# Tuning a nanobody against a glyoxalase-like domain protein

The target is a glyoxalase-like domain protein from Alphaproteobacteria.

Target sequence: MLKGAVLYAKSLENLTQFYLQIGGQITDERKGEFSAITNRGSELIILQAPSEIASQIVINDPPAIRSATPLKLILETSSIEDTLHEILKFGGRPVPGAKLWKFRQYLVQDIVDPEGNVVQLWQSE

Starting nanobody, numbered sequentially along the chain: QVQLVESGGALVQPGGSLRLSCAASGFTSPIEVLRWYRQAPGKEREWVAGMFAESGITSYEDSVKGRFTISRDDARNTVYLQMNSLKPEDTAVYYCNVISDRNYWGQGTQVTVSS

Co-folded model of the target and the binder:
């Protein structure tokens, strides 16, 4: 069974704050190294990229969308609308042109985090 | 060439109202996010209000919620900030911010709330 996911960050603090504001809860952390965040039991580990690698990463303003990555994180939310209000304040945005859509018993919205990673918000119908 | 021009800043008494305008021109890429920021003397620039252009979803900083309204007139390509029940704490330079292919900023308009 899948235990969780690892997300490398150019800015550990920036990404950690984003995921906390949209419903994540910290379960463990080490300053400058990692944050462990839970959403409904699954774990997201955000790792600070090593300084040599981090210095080569460019995060544009707005961040370029990493739409070619063949993987998306899924975050459950009780309200996509409320989460969209929060991401507007904290540096996220919906993927341009991505509309609310239905998959199985969920409503789904693709969003972009502050470093350009594509994430899916899933709301139970 | 992209330009954002703010207007409508003025001196107003506490409890008064102002409507700020931001005329946007020269965009060749779709506008994604519309925002207003403000900066008081000696303070960092802070987010006030925002709107996702496609969905129309809005959000507001807690201290202005219920008093300020962001809106857009697509026909005139203009973003507005309606500011009601103004307080001395709202005194700042207000900046229009637009995200499309890049992050664009206007030059600002001064709002002063003073008795």
């Amino acid at each position: 069974m899948l235990k969780g996911a690892v997300l490398y960050a150019k800015s550990l603090e920036n990404l950690t704050q984003f995921y906390l504001q949209i419903g994540g809860q910290i379960t463990d952390e080490r300053k400058g190294e990692f944050s462990a965040i839970t959403n409904r039991g699954s774990e997201l580990i955000i790792l600070q990229a090593p300084s040599e690698i981090a210095s080569q990463i460019v995060i544009n303003d707005p961040p370029a969308i990493r739409s070619a990555t063949p993987l998306k994180l899924i975050l459950e939310t009780s309200s996509i609308e409320d989460t969209l209000h929060e991401i507007l304040k904290f540096g996220g945005r919906p993927v341009p042109g991505a509309k609310l859509w239905k998959f199985r018993q969920y409503l789904v919205q693709d969003i972009v985090d502050p470093e350009g990673n594509v994430v899916q918000l899933w709301q139970s119908e | 060439q992209v330009q954002l021009v703010e207007s409508g800043g003025a001196l107003v008494q506490p409890g008064g109202s102002l409507r700020l305008s931001c005329a946007a021109s020269g965009f060749t890429s779709p506008i994604e996010v519309l925002r207003w920021y403000r900066q008081a003397p000696g303070k960092e620039r802070e987010w006030v209000a925002g709107m996702f252009a496609e969905s129309g979803i809005t959000s507001y900083e807690d201290s202005v919620k219920g008093r300020f309204t962001i809106s857009r007139d697509d026909a005139r390509n203009t973003v507005y900030l309606q500011m009601n029940s103004l307080k001395p704490e709202d005194t700042a330079v207000y900046y229009c911010n637009v995200i499309s292919d890049r992050n664009y900023w206007g030059q600002g308009t001064q709002v002063t709330v003073s008795s």

Every structure and outcome below is a computed prediction, with no experiment to confirm it.

## Trial 1: Ile99→Leu

The binder is altered by Ile99→Leu in CDR3, and its predicted grip on the target loosens. Both side chains rest against the target's Pro62. They are equally large and differ in where they branch, and the unchanged contact does not explain the loss. The starting design remains the running best.

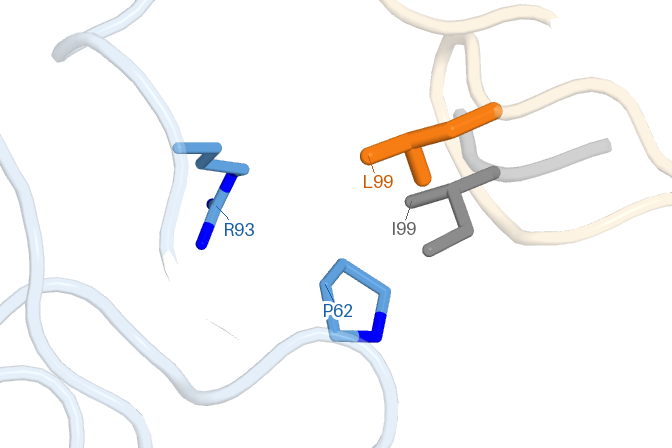
Ile99→Leu beside target Pro62 and Arg93, with the old side chain gray, the new one orange and target residues blue. Dashes in these pictures mark polar contacts in a single prediction; a bond that most other predictions lack is treated as absent in the text.

## Trial 2: Ser55→Ile and Thr58→Tyr

With Ser55→Ile and Thr58→Tyr in CDR2, interaction with the target is predicted to be favoured. Ser55 has no lasting contact, whereas Ile55 grazes target Leu84 and Pro94. Position 58 keeps its backbone hydrogen bond to target His85, and binder Ile57 gains contact with target Glu81. Extra nonpolar surface may help, though neither mutation can take the credit alone. Both are carried forward.

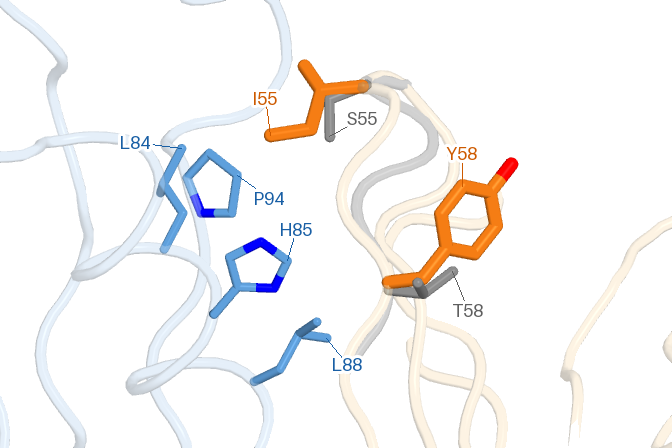
Ser55→Ile and Thr58→Tyr with target Leu84, His85, Leu88 and Pro94.

## Trial 3: Glu32→Asp and Arg102→Gly

Modelled binding strength with Glu32→Asp in CDR1 and Arg102→Gly in CDR3 seems higher than for the running best. The shorter Asp32 preserves the salt bridge to target Arg93 while giving up contact with Pro96. Position 102 only brushes target Asp61 and Pro62, before and after.

Elsewhere, binder Arg35 settles against target Leu88 and binder Glu61 pairs with target Lys89, while binder Ser59 loses its hydrogen bond to the target's His85 backbone. The benefit may lie in this wider adjustment. Both mutations are kept.

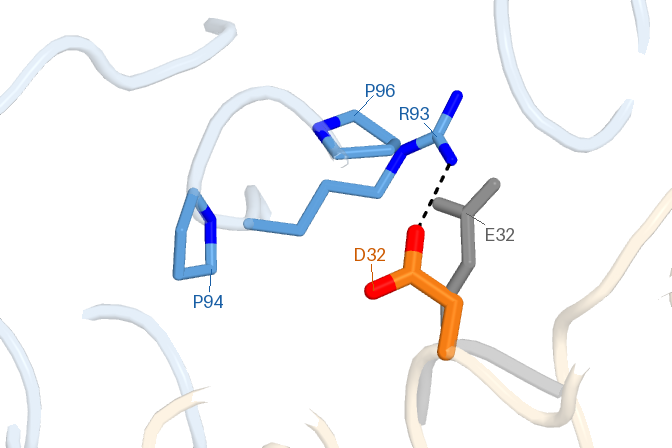
Glu32→Asp with target Arg93, Pro94 and Pro96.

## Trial 4: Ile57→Thr and Ser59→Glu

Carrying Ile57→Thr and Ser59→Glu in CDR2, the binder is expected to attach far less firmly. In the running best, both positions lie on the target's helix, Ile57 against Glu81 and His85, and Ser59 against His85 and Leu88. The variant cannot be placed reliably. Trimming a hydrophobic side chain and putting a charge beside Leu88 could each be costly.

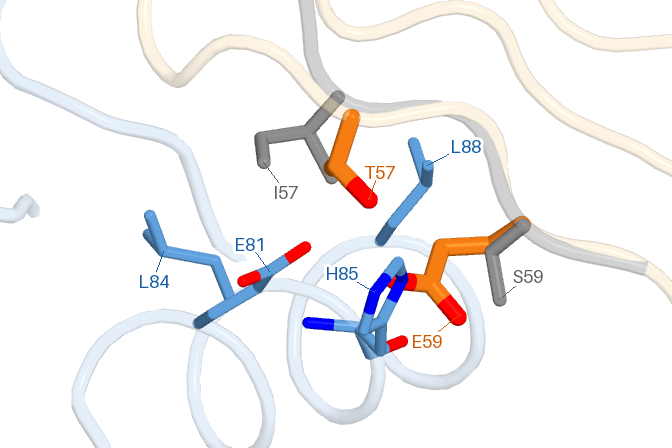
Ile57→Thr and Ser59→Glu laid onto the earlier design's pose, with target Glu81, Leu84, His85 and Leu88.

## Trial 5: Arg35→Tyr and Phe52→Ile

Arg35→Tyr in CDR1 and Phe52→Ile in CDR2 are predicted to leave the binder holding the target much less tightly. Arg35 had touched target Leu88 and hydrogen-bonded to its backbone, while Phe52 had nestled among target Leu84, Ile87, Leu88, Arg93 and Pro94. No trustworthy complex emerges for the variant. Isoleucine probably cannot cover the ring's broad footprint, although losing the arginine may matter as much.

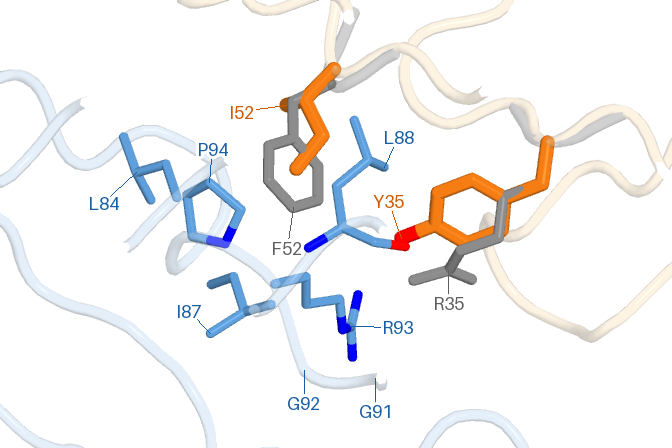
Arg35→Tyr and Phe52→Ile laid onto the earlier design's pose, near target Leu84, Ile87, Leu88, Arg93 and Pro94.

## Trial 6: Ile99→Leu

Carrying Ile99→Leu, the nanobody is predicted to be a stronger binder than the running best. Leu99 keeps the contact with target Pro62 and now reaches Arg93 too. Binder Arg35 adds a hydrogen bond to the target's Ile87 backbone, framework residue Trp47 meets target Leu88, and binder Tyr58 releases its backbone bond to target His85.

This mutation hurt in trial 1, so its value depends on the surrounding sequence. The intervening mutations may position leucine to use its different shape. It joins the running best.

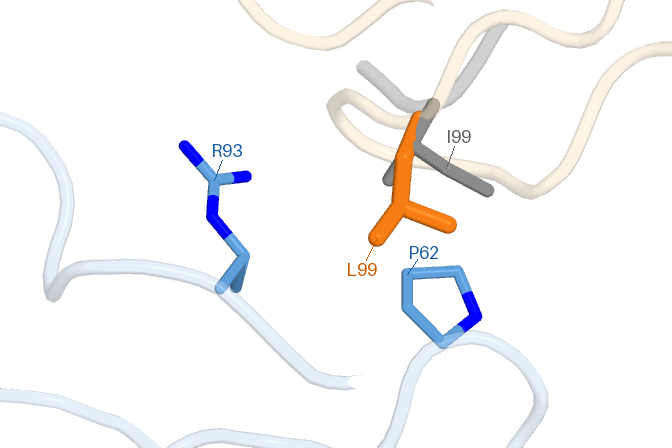
Ile99→Leu with target Pro62 and Arg93.

## Trial 7: Phe52→Ser and Asn103→Asp

The binder is altered by Phe52→Ser and Asn103→Asp, and its computed grip loosens sharply, leaving no dependable bound arrangement. Small, polar serine is a poor substitute for a ring lying across target Leu84, Ile87 and Leu88. In CDR3, Asn103 had hydrogen-bonded to target Asp61, which an aspartate would be likely to repel. Either mutation could account for the loss.

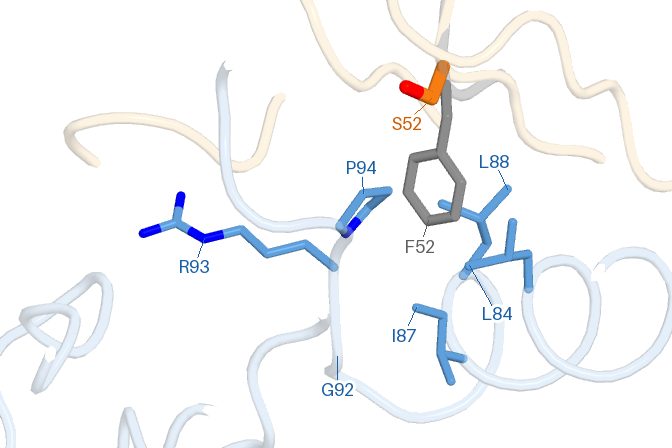
Phe52→Ser with target Leu84, Ile87, Leu88, Gly92, Arg93 and Pro94.

## Trial 8: Tyr58→Thr and Ser100→Arg

With Tyr58→Thr and Ser100→Arg, interaction is predicted to be strongly disfavoured. Tyr58 had only skimmed target His85, and Ser100 in CDR3 had lightly touched target Pro62 and Arg93. The variant's placement is uncertain, and such faint contacts explain little. A bulky positive side chain near Arg93 may be unwelcome, but this trial cannot separate that from the loss of tyrosine.

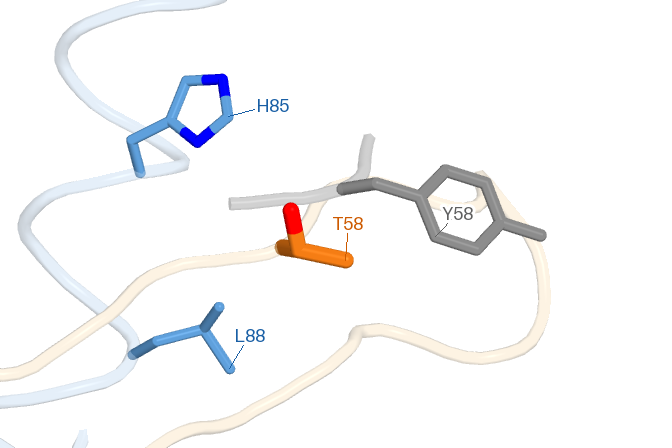
Tyr58→Thr with target His85 and Leu88.

## Trial 9: Arg35→Tyr and Ser59→Tyr

Computed binding strength with Arg35→Tyr and Ser59→Tyr seems far lower than for the running best. Arg35 had been hydrogen-bonding to the target backbone at Ile87, Leu88 and Gly92, a network that a tyrosine hydroxyl could hardly reproduce. Ser59 had bonded to target His85 and sat close against Leu88, where a large ring may not fit. The variant finds no convincing position on the target.

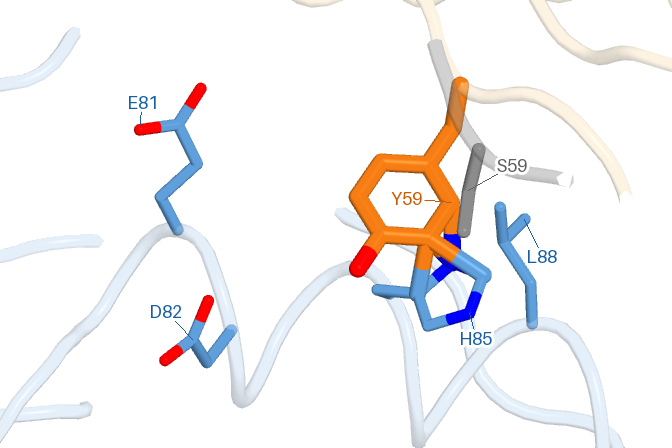
Ser59→Tyr with target Glu81, Asp82, His85 and Leu88.

## Trial 10: Ile55→Thr and Tyr58→Thr

Carrying Ile55→Thr and Tyr58→Thr, the binder is expected to attach much less firmly. Ile55 had leaned on target Leu84 and Pro94, but the smaller, more polar threonine makes no consistent contact. Binder Thr58, Ile57 and Ser59 all gain interactions with target His85, while binder Arg35 loses its packing against Leu88 and its bonds to the Ile87 and Leu88 backbone. The gains around His85 appear to be poor compensation.

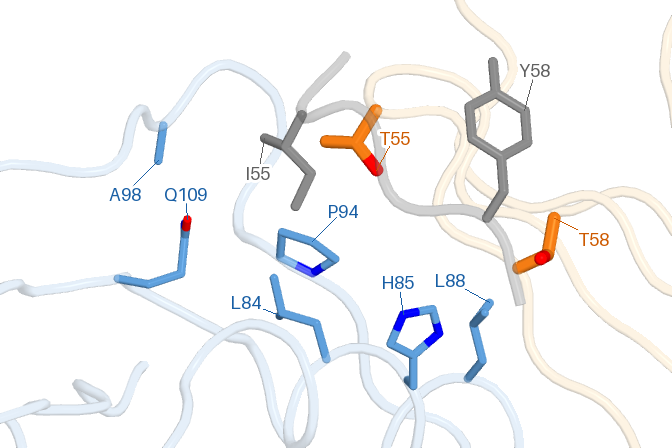
Ile55→Thr and Tyr58→Thr near target Leu84, His85, Leu88 and Pro94.

## Trial 11: Ile57→Phe and Asp101→Gly

Ile57→Phe and Asp101→Gly are predicted to leave the binder holding on about as tightly as before. Phe57 extends isoleucine's contacts with target Glu81 and Leu84 to include His85 and Leu88, while Gly101 in CDR3 gives up a glancing touch on target Pro62.

Binder Trp47 also gains target His85, but binder Ile55, Ser59 and Leu99 lose contact with Leu84, Leu88 and Arg93, respectively. Gains and losses plausibly cancel, and neither mutation is kept.

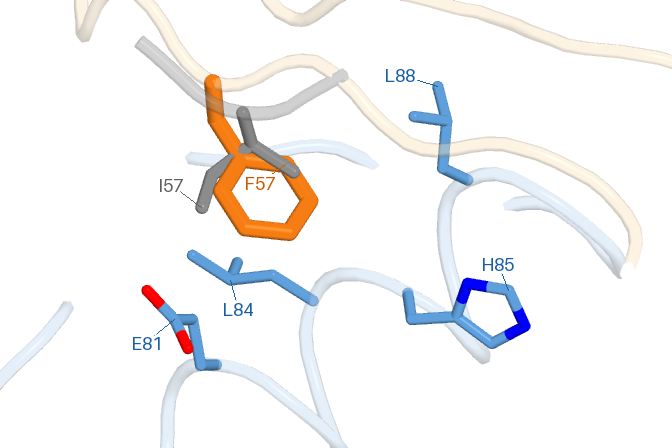
Ile57→Phe with target Glu81, Leu84, His85 and Leu88.

## Trial 12: Val33→Pro and Gly50→Ala

Carrying Val33→Pro in CDR1 and Gly50→Ala in CDR2, the nanobody is modelled as a far weaker binder than the running best. Val33 had only slight contact with target Arg93, as had Gly50 with Leu88, and the variant has no well-defined binding mode. The contacts offer little explanation. Proline may distort the backbone, or alanine's methyl group may crowd a tight space.

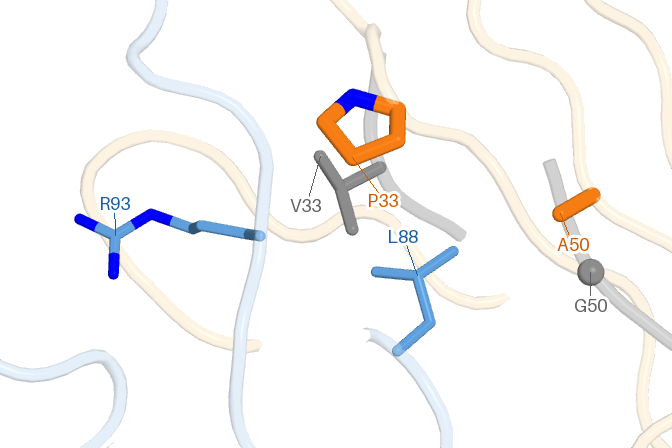
Val33→Pro and Gly50→Ala with target Leu88 and Arg93.

## Trial 13: Arg35→Tyr and Asp101→Tyr

The binder is altered by Arg35→Tyr and Asp101→Tyr, and its predicted grip weakens greatly, with no reliable complex to inspect. Asp101 had merely grazed target Pro62, whereas Arg35 had held the target backbone at the end of the helix. Every variant containing Tyr35 has fared badly, which casts suspicion on that mutation, though it always arrives with a partner.

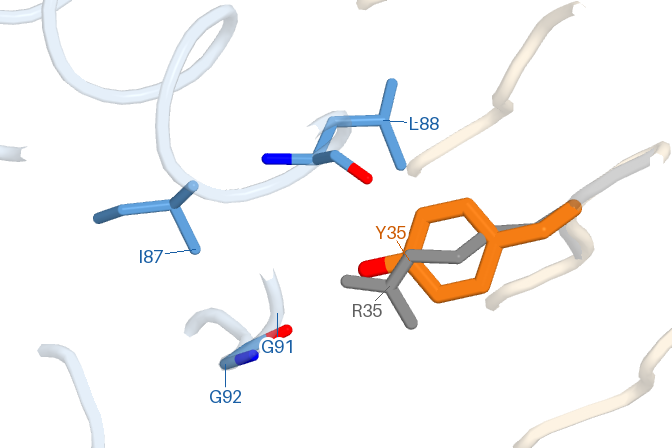
Arg35→Tyr laid onto the earlier design's pose, with target Ile87, Leu88, Gly91 and Gly92.

## Trial 14: Tyr58→Thr

With Tyr58→Thr alone, interaction is expected to be heavily disfavoured. The pattern of trial 10 returns. Thr58 replaces a faint touch on target His85 with a backbone hydrogen bond, and its neighbours Ile57 and Ser59 gain contacts there too. Meanwhile, binder Arg35 lets go of target Ile87 and Leu88.

This mutation is therefore enough for a large loss, so trials 8 and 10 say little about Arg100 or Thr55. Tyr58 probably acts indirectly, shaping CDR2 or the way the binder sits on the helix.

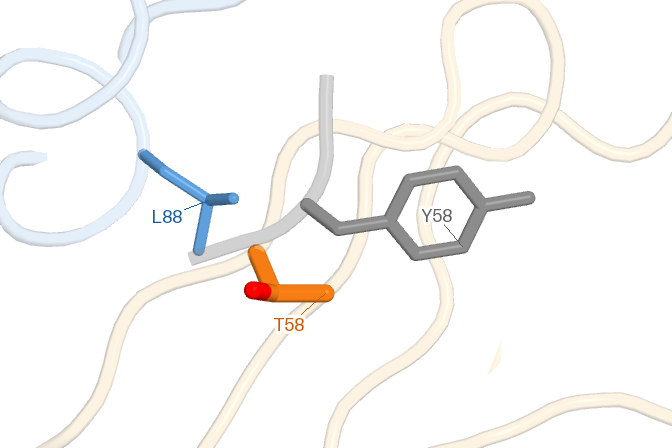
Tyr58→Thr with target Leu88.

## Trial 15: Glu54→Asp and Tyr58→Ile

Predicted binding strength with Glu54→Asp and Tyr58→Ile in CDR2 falls far below that of the running best. Asp54 retains the hydrogen bond to the target's Gly97 backbone, and Ile58 bonds through its own backbone to target His85. Binder Asp32 and Asn103 gain interactions with target Pro96 and Asp61, respectively.

However, binder Arg35 loses its packing on target Leu88 and its bonds to Ile87 and Gly92. Isoleucine, like threonine, branches next to the backbone and lacks a ring, so the two may disturb the interface in a similar way.

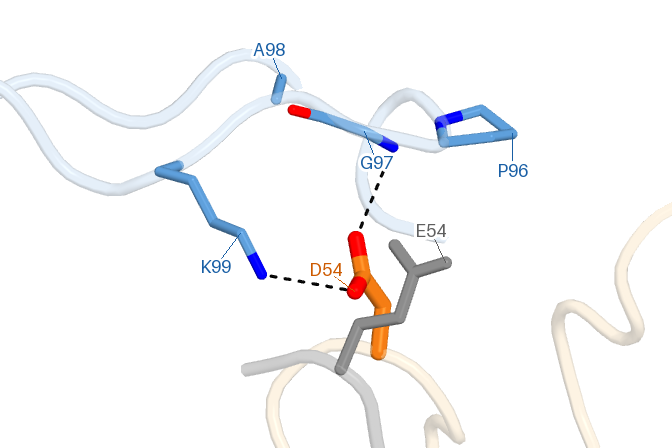
Glu54→Asp with target Pro96, Gly97, Ala98 and Lys99.

## Trial 16: Arg35→Met and Leu99→His

Carrying Arg35→Met and Leu99→His, the binder is predicted to attach far less firmly, and its position on the target is unresolved. Methionine is long and flexible but cannot donate arginine's hydrogen bonds to target Ile87, Leu88 and Gly92. Histidine puts a polar ring where leucine had fitted against target Pro62 and Arg93. Either could be responsible, and neither is kept.

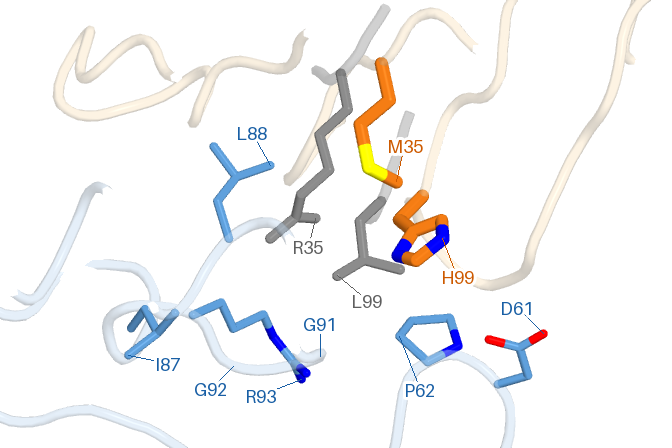
Arg35→Met and Leu99→His near target Pro62, Ile87, Leu88, Gly92 and Arg93.

## The final design

The overall best is the design from trial 6, which combines Glu32→Asp, Ser55→Ile, Thr58→Tyr, Ile99→Leu and Arg102→Gly. It is predicted to bind far better than the starting nanobody, and its interface is modelled with confidence.

Final sequence: QVQLVESGGALVQPGGSLRLSCAASGFTSPIDVLRWYRQAPGKEREWVAGMFAEIGIYSYEDSVKGRFTISRDDARNTVYLQMNSLKPEDTAVYYCNVLSDGNYWGQGTQVTVSS

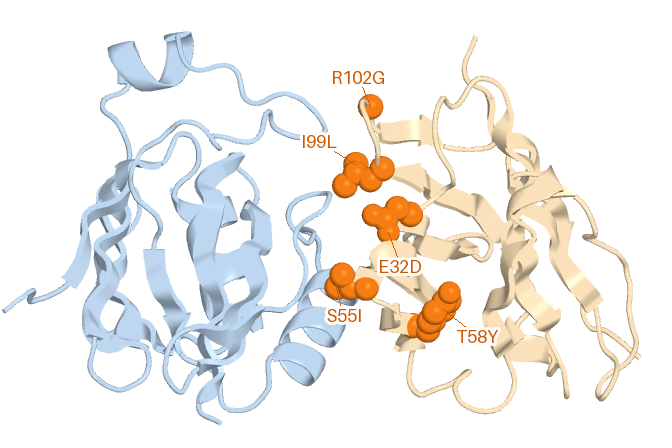
The whole final complex, with the target pale blue, the binder pale orange and side chains that differ from the start as orange spheres.

## What this target wants from a binder

The predictions favour hydrophobic cover for the target's helix around Leu84, Ile87 and Leu88 and for nearby Pro94. Binder Phe52 supplies a central aromatic ring, flanked by Trp47, Ile55 and Ile57, with phenylalanine apparently tolerated at 57. Leucine at 99 suits target Pro62 and Arg93, though it helps only after other mutations are in place.

Among polar contacts, the predictions favour arginine at binder position 35, donating hydrogen bonds to the target backbone where the helix ends. The best design also has an acidic side chain at 32 for target Arg93, a small polar one at 59 for His85, glutamate at 54 for the Gly97 backbone, and a neutral donor at 103 for Asp61.

The clearest thing to avoid is replacing binder Tyr58 with threonine, and probably isoleucine, even though the tyrosine makes little direct contact. Paired mutations also argue, less decisively, against replacing Arg35, shrinking Phe52, adding bulk or charge at 59, placing an acid at 103, or combining proline at 33 with alanine at 50.